# Substitutions in a nanobody against a FeoA-like domain

A histidine, able both to hydrogen-bond and to lend its ring to packing, stood out on a helix at this site. The target was the ferrous iron transporter FeoA-like domain-containing protein from Anaerocolumna, possibly a single domain of it, and the binder was a 125-residue nanobody. All structures and binding effects below were predicted, not measured.

Target sequence: MSLALAGIGETRVIVDFTGKDEIKRHLQDMGFVKGESVKLLSENESGLILLVKGVRVAINKGLASKIMVA

Starting nanobody: DVQLVESGGGSVQAGGSLRLSCAASGKTSRIYVMGWFRQAPGKEREGVAAGDRLFDYMYYADSVKGRFTVSLDNAENTVYLQMNSLKPEDTALYYCAALRRAGFIGLKPKDFDYWGQGTQVTVSS

Co-folded model of the target and the binder:
Amino acid sequence: MSLALAGIGETRVIVDFTGKDEIKRHLQDMGFVKGESVKLLSENESGLILLVKGVRVAINKGLASKIMVA
Amino acid sequence: DVQLVESGGGSVQAGGSLRLSCAASGKTSRIYVMGWFRQAPGKEREGVAAGDRLFDYMYYADSVKGRFTVSLDNAENTVYLQMNSLKPEDTALYYCAALRRAGFIGLKPKDFDYWGQGTQVTVSS
């Protein structure tokens, strides 16, 4: 499912990315990789705050919609 | 290596509209976010609106939501700011800014790589 649909407090695993190659490369350059765990810490109208590799990252919902988790 | 040129500023009475434009030239590949900041005399520069063309997301300061619209023309490397229902407190020097990263939240001046010279917007009562 899309990371944008994850519930607050859930830990999910990245399984795939969607979108054009430019989008996928950008996500990988930011450190989003298949198999990585992601925890949704909070959500507001602007975006999501995640915990990834022990670091808090704030991303917009457009980016979140490109990350597929299980 | 990127130049940003603003246009469209001017004077208008309260309730009026203005449309700002900003064209990017130079090494514009991977410019993913373009947006607008403003600075009134004696105040800190604050974010107004920005568009993220890679993730297709538009971002606005709370003070301008519903009144301002940001849009991007990717073919022309140009960002626009349509300003409606202008108020005297919107009076400021408006700066175009650009960023080679995408996907992040926030309108912090420190996050942006490139800046224009600014265009004055004056809104009178």

Numbering ran sequentially along each chain, without an antibody scheme. Every substitution was made in the binder, on the current lead, which was at first the starting design.

## 1. Y32H

With Y32H in place, predicted binding was weaker than for the current lead. In CDR1, Y32 had hydrogen-bonded to target E22 and packed against both E22 and the helix histidine, H26. The candidate had no reliable pose, perhaps because the shorter ring could not span those residues.

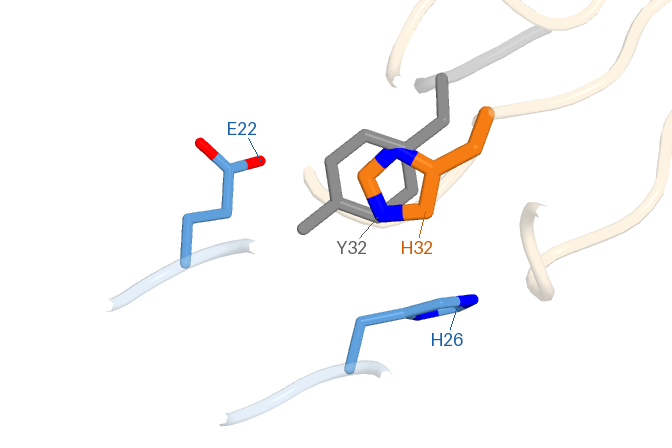
Y32H beside target E22 and H26, with the old side chain gray, the new one orange and target residues blue. These views use one predicted model apiece and draw its polar contacts as dashes; only those that persist from model to model count as bonds in the text.

## 2. F55R and Y59S

Here F55R and Y59S, both in CDR2, lowered predicted binding. F55 had lain against target I23, H26, L27, G62, L63 and K66, while Y59 had no consistent contact. The docking became uncertain. Placing a charge among those largely nonpolar groups was a likely cost, though neither substitution was tested alone.

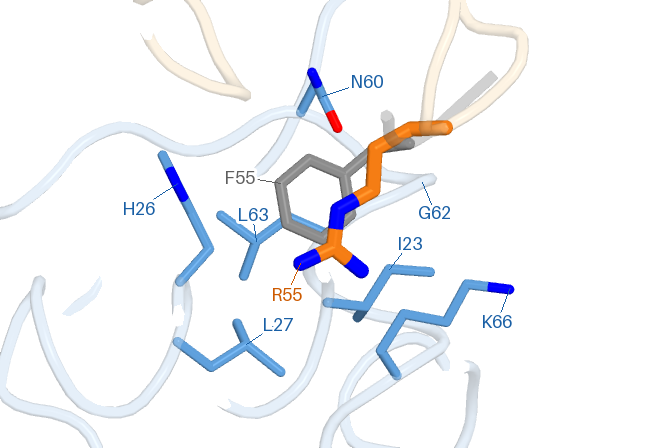
F55R near target I23, H26, L27 and L63, overlaid on the earlier pose.

## 3. A102S and I105D

According to the prediction, A102S with I105D made the binder worse at holding the target. In CDR3, A102 had touched target H26 and bonded to it through its own backbone, while I105 had covered target S46, G47, A58, I59 and N60. No dependable pose emerged. Burying aspartate's charge may have been costly, but the serine could also have contributed.

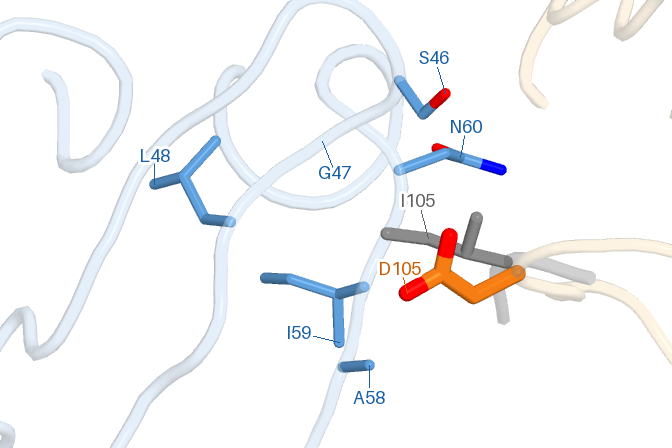
I105D near target S46, G47, A58 and I59, overlaid on the earlier pose.

## 4. Y57K

Set against the current lead, Y57K gave up the advantage in predicted binding. This CDR2 tyrosine had hydrogen-bonded to the backbone of target E45 and S46 and rested on S46, N60 and K61. Lysine left the placement unresolved, probably because a flexible chain could not replace a broad, hydroxyl-tipped ring.

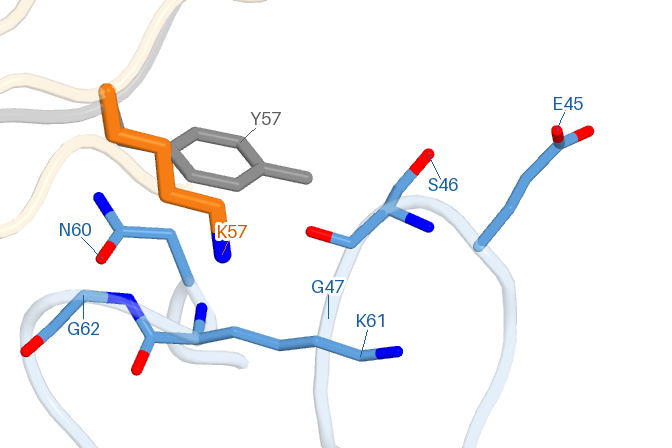
Y57K near target E45, S46, N60 and K61, overlaid on the earlier pose.

## 5. F104L

After F104L, the modelled interface was plausibly more stable. Both side chains packed against target M30 from CDR3. Elsewhere, binder I105 gained a backbone-to-backbone hydrogen bond with target A58, and binder D62 no longer sat near the like charge of target E45. The smaller leucine may have let the loop settle against the target strand. This candidate became the current lead.

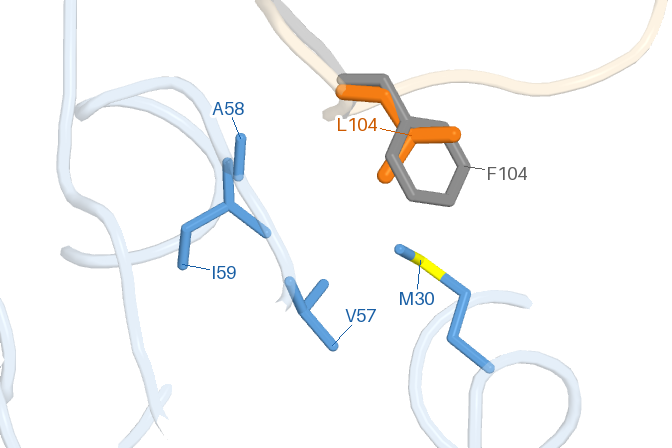
F104L with target M30, V57, A58 and I59.

## 6. L54G and L104F

With L54G and L104F in place, predicted binding was much weaker than for the current lead, and the pose was uncertain. In CDR2, L54 had packed on target E22, I23 and H26, which glycine had no side chain to reach. L104F also undid the previous gain beside target M30, so both changes may have mattered.

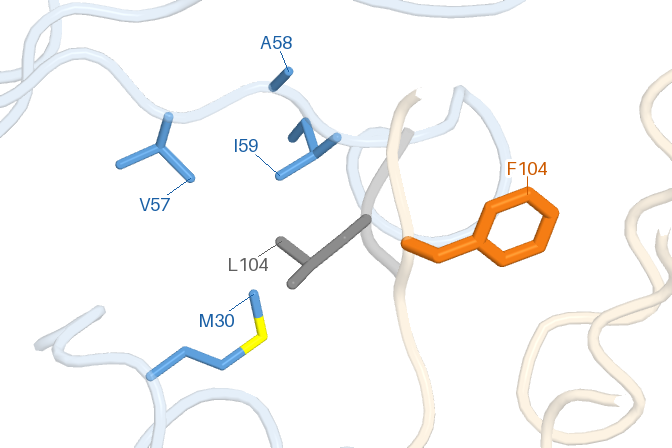
L104F near target M30, V57, A58 and I59, overlaid on the earlier pose.

## 7. L54I and K108S

Here L54I and K108S raised predicted binding. The pose shifted: I54 kept target H26 but left E22 and I23, while binder F55 gained packing on target M30, V57 and I59. Binder Y32 lost its hold on target E22, and binder R30 moved clear of the like-charged target R25. Position 108, in CDR3, had no lasting contact in either form.

Better burial of F55 and less repulsion may have outweighed the losses, though neither substitution could be credited alone. Both entered the current lead.

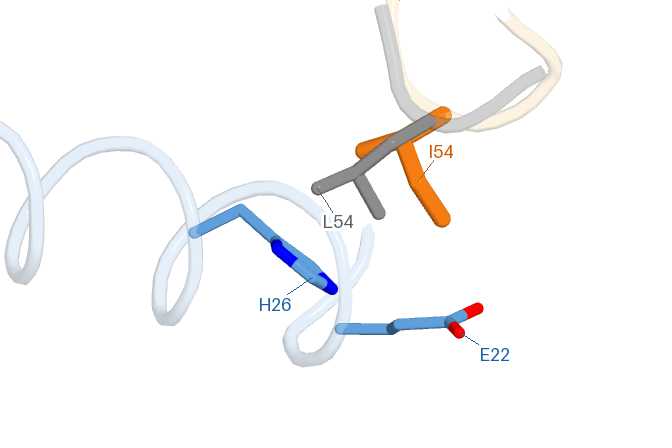
L54I beside target E22 and H26, with the old binder laid onto the new pose.

## 8. Y59H

According to the prediction, Y59H made the binder better at holding the target. By this stage Y59 packed against target A58, which histidine only grazed. The contacts did not explain the gain. H59 was carried forward in the current lead.

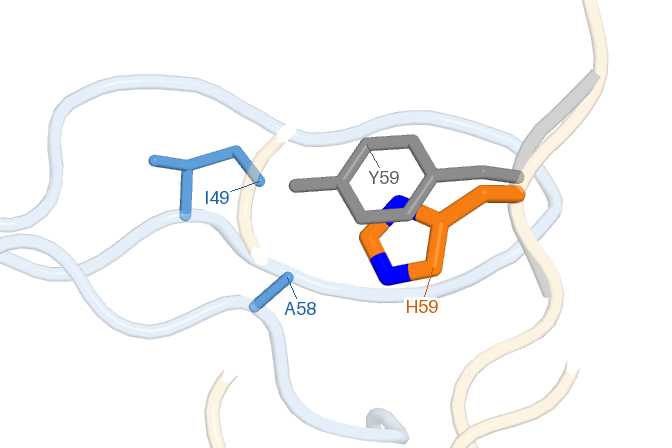
Y59H with target I49 and A58.

## 9. F55Y

Between F55Y and the current lead, predicted binding strongly favored the lead. F55 had nestled among target I23, H26, L27, M30, V57 and I59, its backbone bonded to that of N60. Adding just a hydroxyl left no trustworthy pose, suggesting that this mostly hydrophobic pocket had little room or tolerance for a polar group.

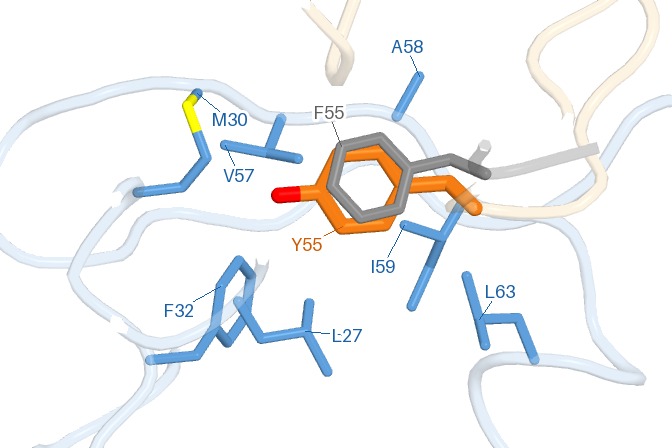
F55Y among target L27, M30, F32, V57, I59 and L63.

## 10. Y32L

After Y32L, the modelled interface was plausibly far less stable. Leucine still packed on target H26, as tyrosine had, so the contacts left the drop unexplained. Together with Y32H, it suggested that tyrosine's full size and shape mattered.

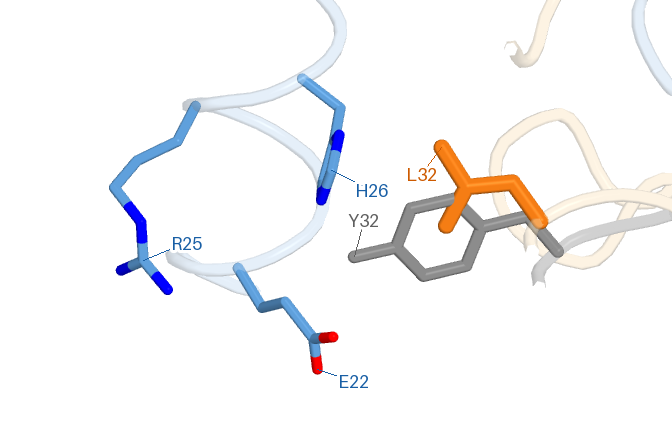
Y32L beside target E22, R25 and H26.

## 11. G103D

With G103D in place, predicted binding was much weaker than for the current lead. This CDR3 glycine had only brushed target M30 and R56, and aspartate yielded no settled pose. The loop may have needed glycine's small size or backbone freedom.

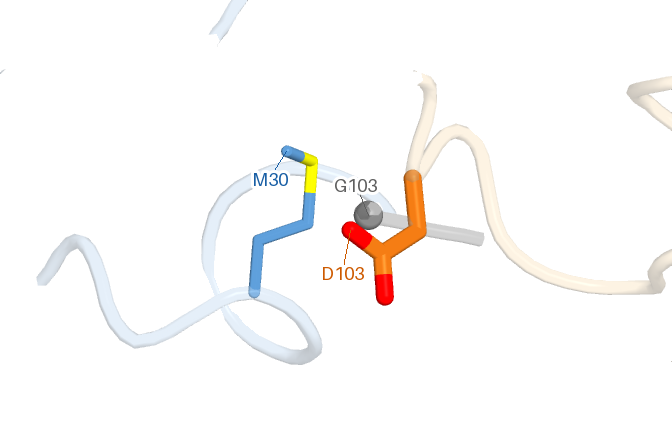
G103D beside target M30.

## 12. I54L and L99G

Here I54L and L99G sharply lowered predicted binding. Position 54 still touched target H26, and position 99 in CDR3 made no regular contact before or after. Glycine might have loosened CDR3, or leucine might have suited the shifted pose less well, but the contacts could not decide this.

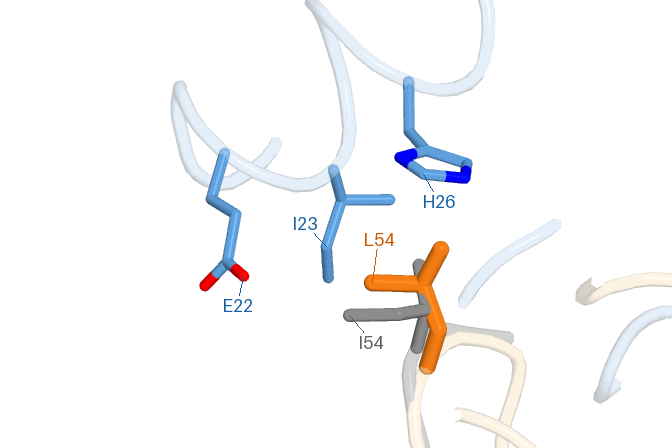
I54L beside target E22, I23 and H26.

## 13. D56S

According to the prediction, D56S made the binder much worse at holding the target. Serine still packed on target N60, but the hydrogen bond from this CDR2 position's backbone to N60 vanished, as did the contact of binder F55 with target I23. Aspartate may have helped shape the loop.

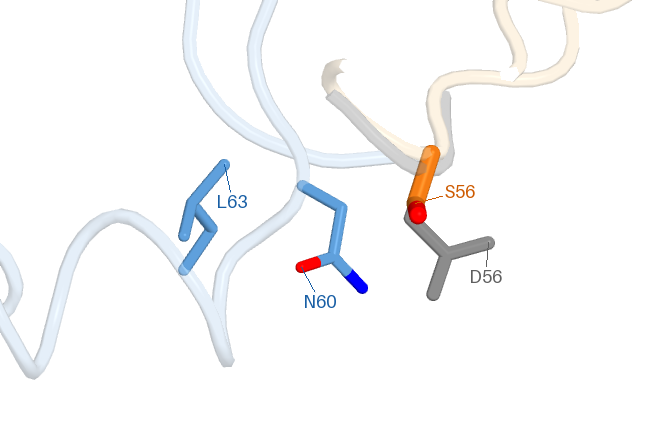
D56S with target N60 and L63.

## 14. Y57I

Comparing Y57I with the current lead gave the lead a large advantage in predicted binding. In the shifted pose, Y57 had hydrogen-bonded to target N44 and spread over S46, G47, I49, A58 and I59. Isoleucine produced no reliable docking, so hydrophobicity without the ring and hydroxyl seemed insufficient.

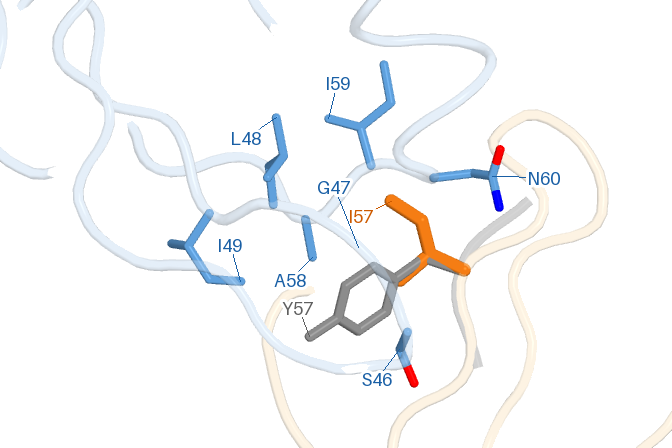
Y57I near target S46, G47, I49, A58 and I59, overlaid on the earlier pose.

## 15. D56I and Y57R

After D56I and Y57R, the modelled interface was plausibly far less stable. The pair replaced both the aspartate against target N60 and the tyrosine reaching target N44, and the binder could not be placed with confidence. Each position had already proved sensitive alone, so either change could have been responsible.

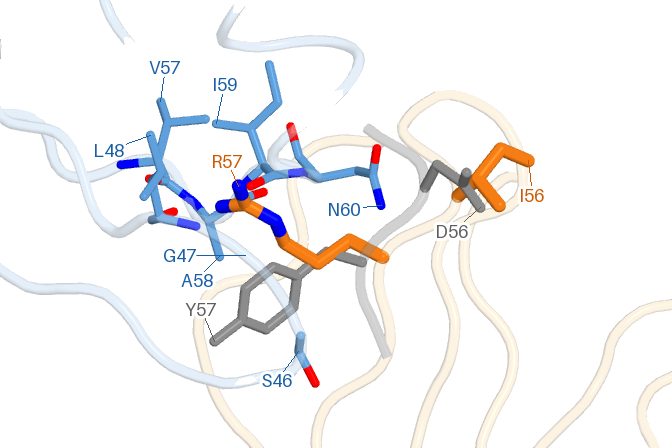
Y57R and D56I near target S46, G47, A58, I59 and N60, overlaid on the earlier pose.

## 16. Y57G

With Y57G in place, predicted binding was much weaker than for the current lead. Glycine removed the side chain that had bonded to target N44 and covered the neighboring loop and strands, and the pose became indeterminate. Since even a residue too small to clash fared poorly, tyrosine's own interactions seemed to matter.

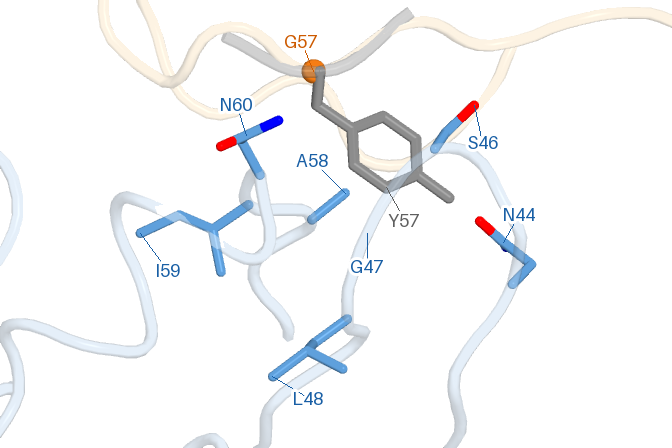
Y57G near target N44, S46, G47, A58 and I59, overlaid on the earlier pose.

## 17. D56N

Here D56N greatly lowered predicted binding. Like serine, asparagine kept the packing on target N60 but lost the backbone hydrogen bond to it. Because asparagine nearly matches aspartate in size, the carboxylate itself may have held the loop in position.

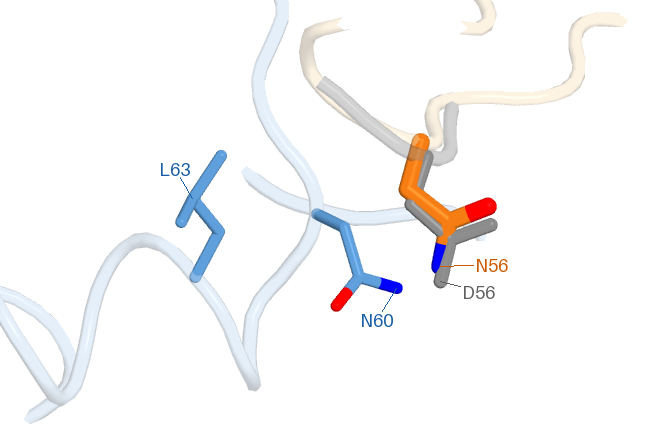
D56N with target N60 and L63.

## 18. R53G

According to the prediction, R53G made the binder much worse at holding the target. Neither residue at this CDR2 position touched the target consistently, yet binder F55 lost its contact with target I23. The effect was probably indirect, perhaps through a more flexible loop.

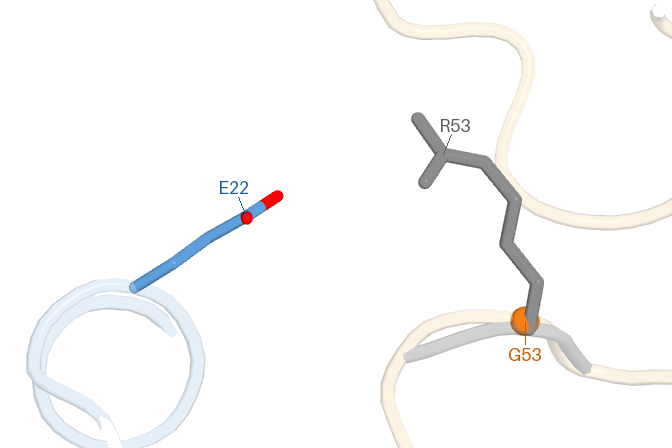
R53G with target E22.

## The resulting design and what the target favored

The best design was candidate 8, carrying L54I, Y59H, F104L and K108S. Its predicted binding was far better than that of the starting design, with moderate confidence in the modelled interface.

Final nanobody: DVQLVESGGGSVQAGGSLRLSCAASGKTSRIYVMGWFRQAPGKEREGVAAGDRIFDYMHYADSVKGRFTVSLDNAENTVYLQMNSLKPEDTALYYCAALRRAGLIGLSPKDFDYWGQGTQVTVSS

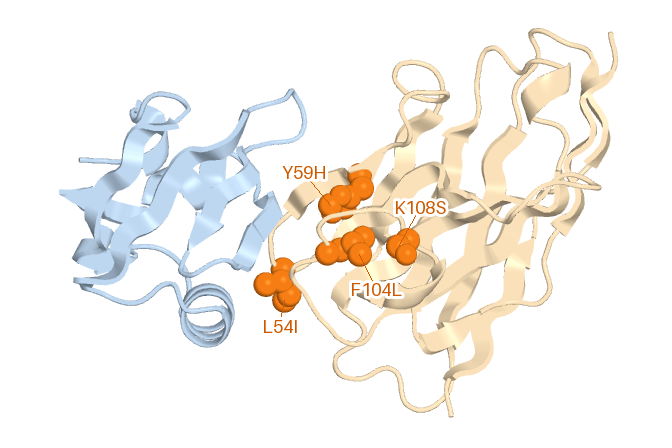
The final complex, with the target pale blue, the binder pale orange and side chains that differ from the start as orange spheres.

The predictions favored an interface carried mainly by CDR2. They called for a nonpolar ring, F55, in the pocket formed by target I23, H26, L27, M30, V57 and I59. Beside it they preferred aspartate at binder 56, its backbone bonded to target N60, and tyrosine at 57, covering the target strands and bonding to N44. The backbone of binder M58 added a hydrogen bond to target S46.

Target H26 was flanked by binder Y32 and the branched, hydrophobic I54, although I54 arrived together with S108. In CDR3, the predictions favored glycine at 103 and leucine over phenylalanine at 104, with I105 supplying nonpolar packing against target I49, R56, V57 and A58. They also preferred histidine to tyrosine at binder 59, for unclear reasons.

On the binder, the predictions argued against a polar group at 55, removing the carboxylate at 56, or replacing the tyrosine at 32 or 57. Aspartate at 103 and glycine at 53 were also disfavored. Aspartate at 105 and glycine at 54 or 99 were suspect, but appeared only alongside other substitutions.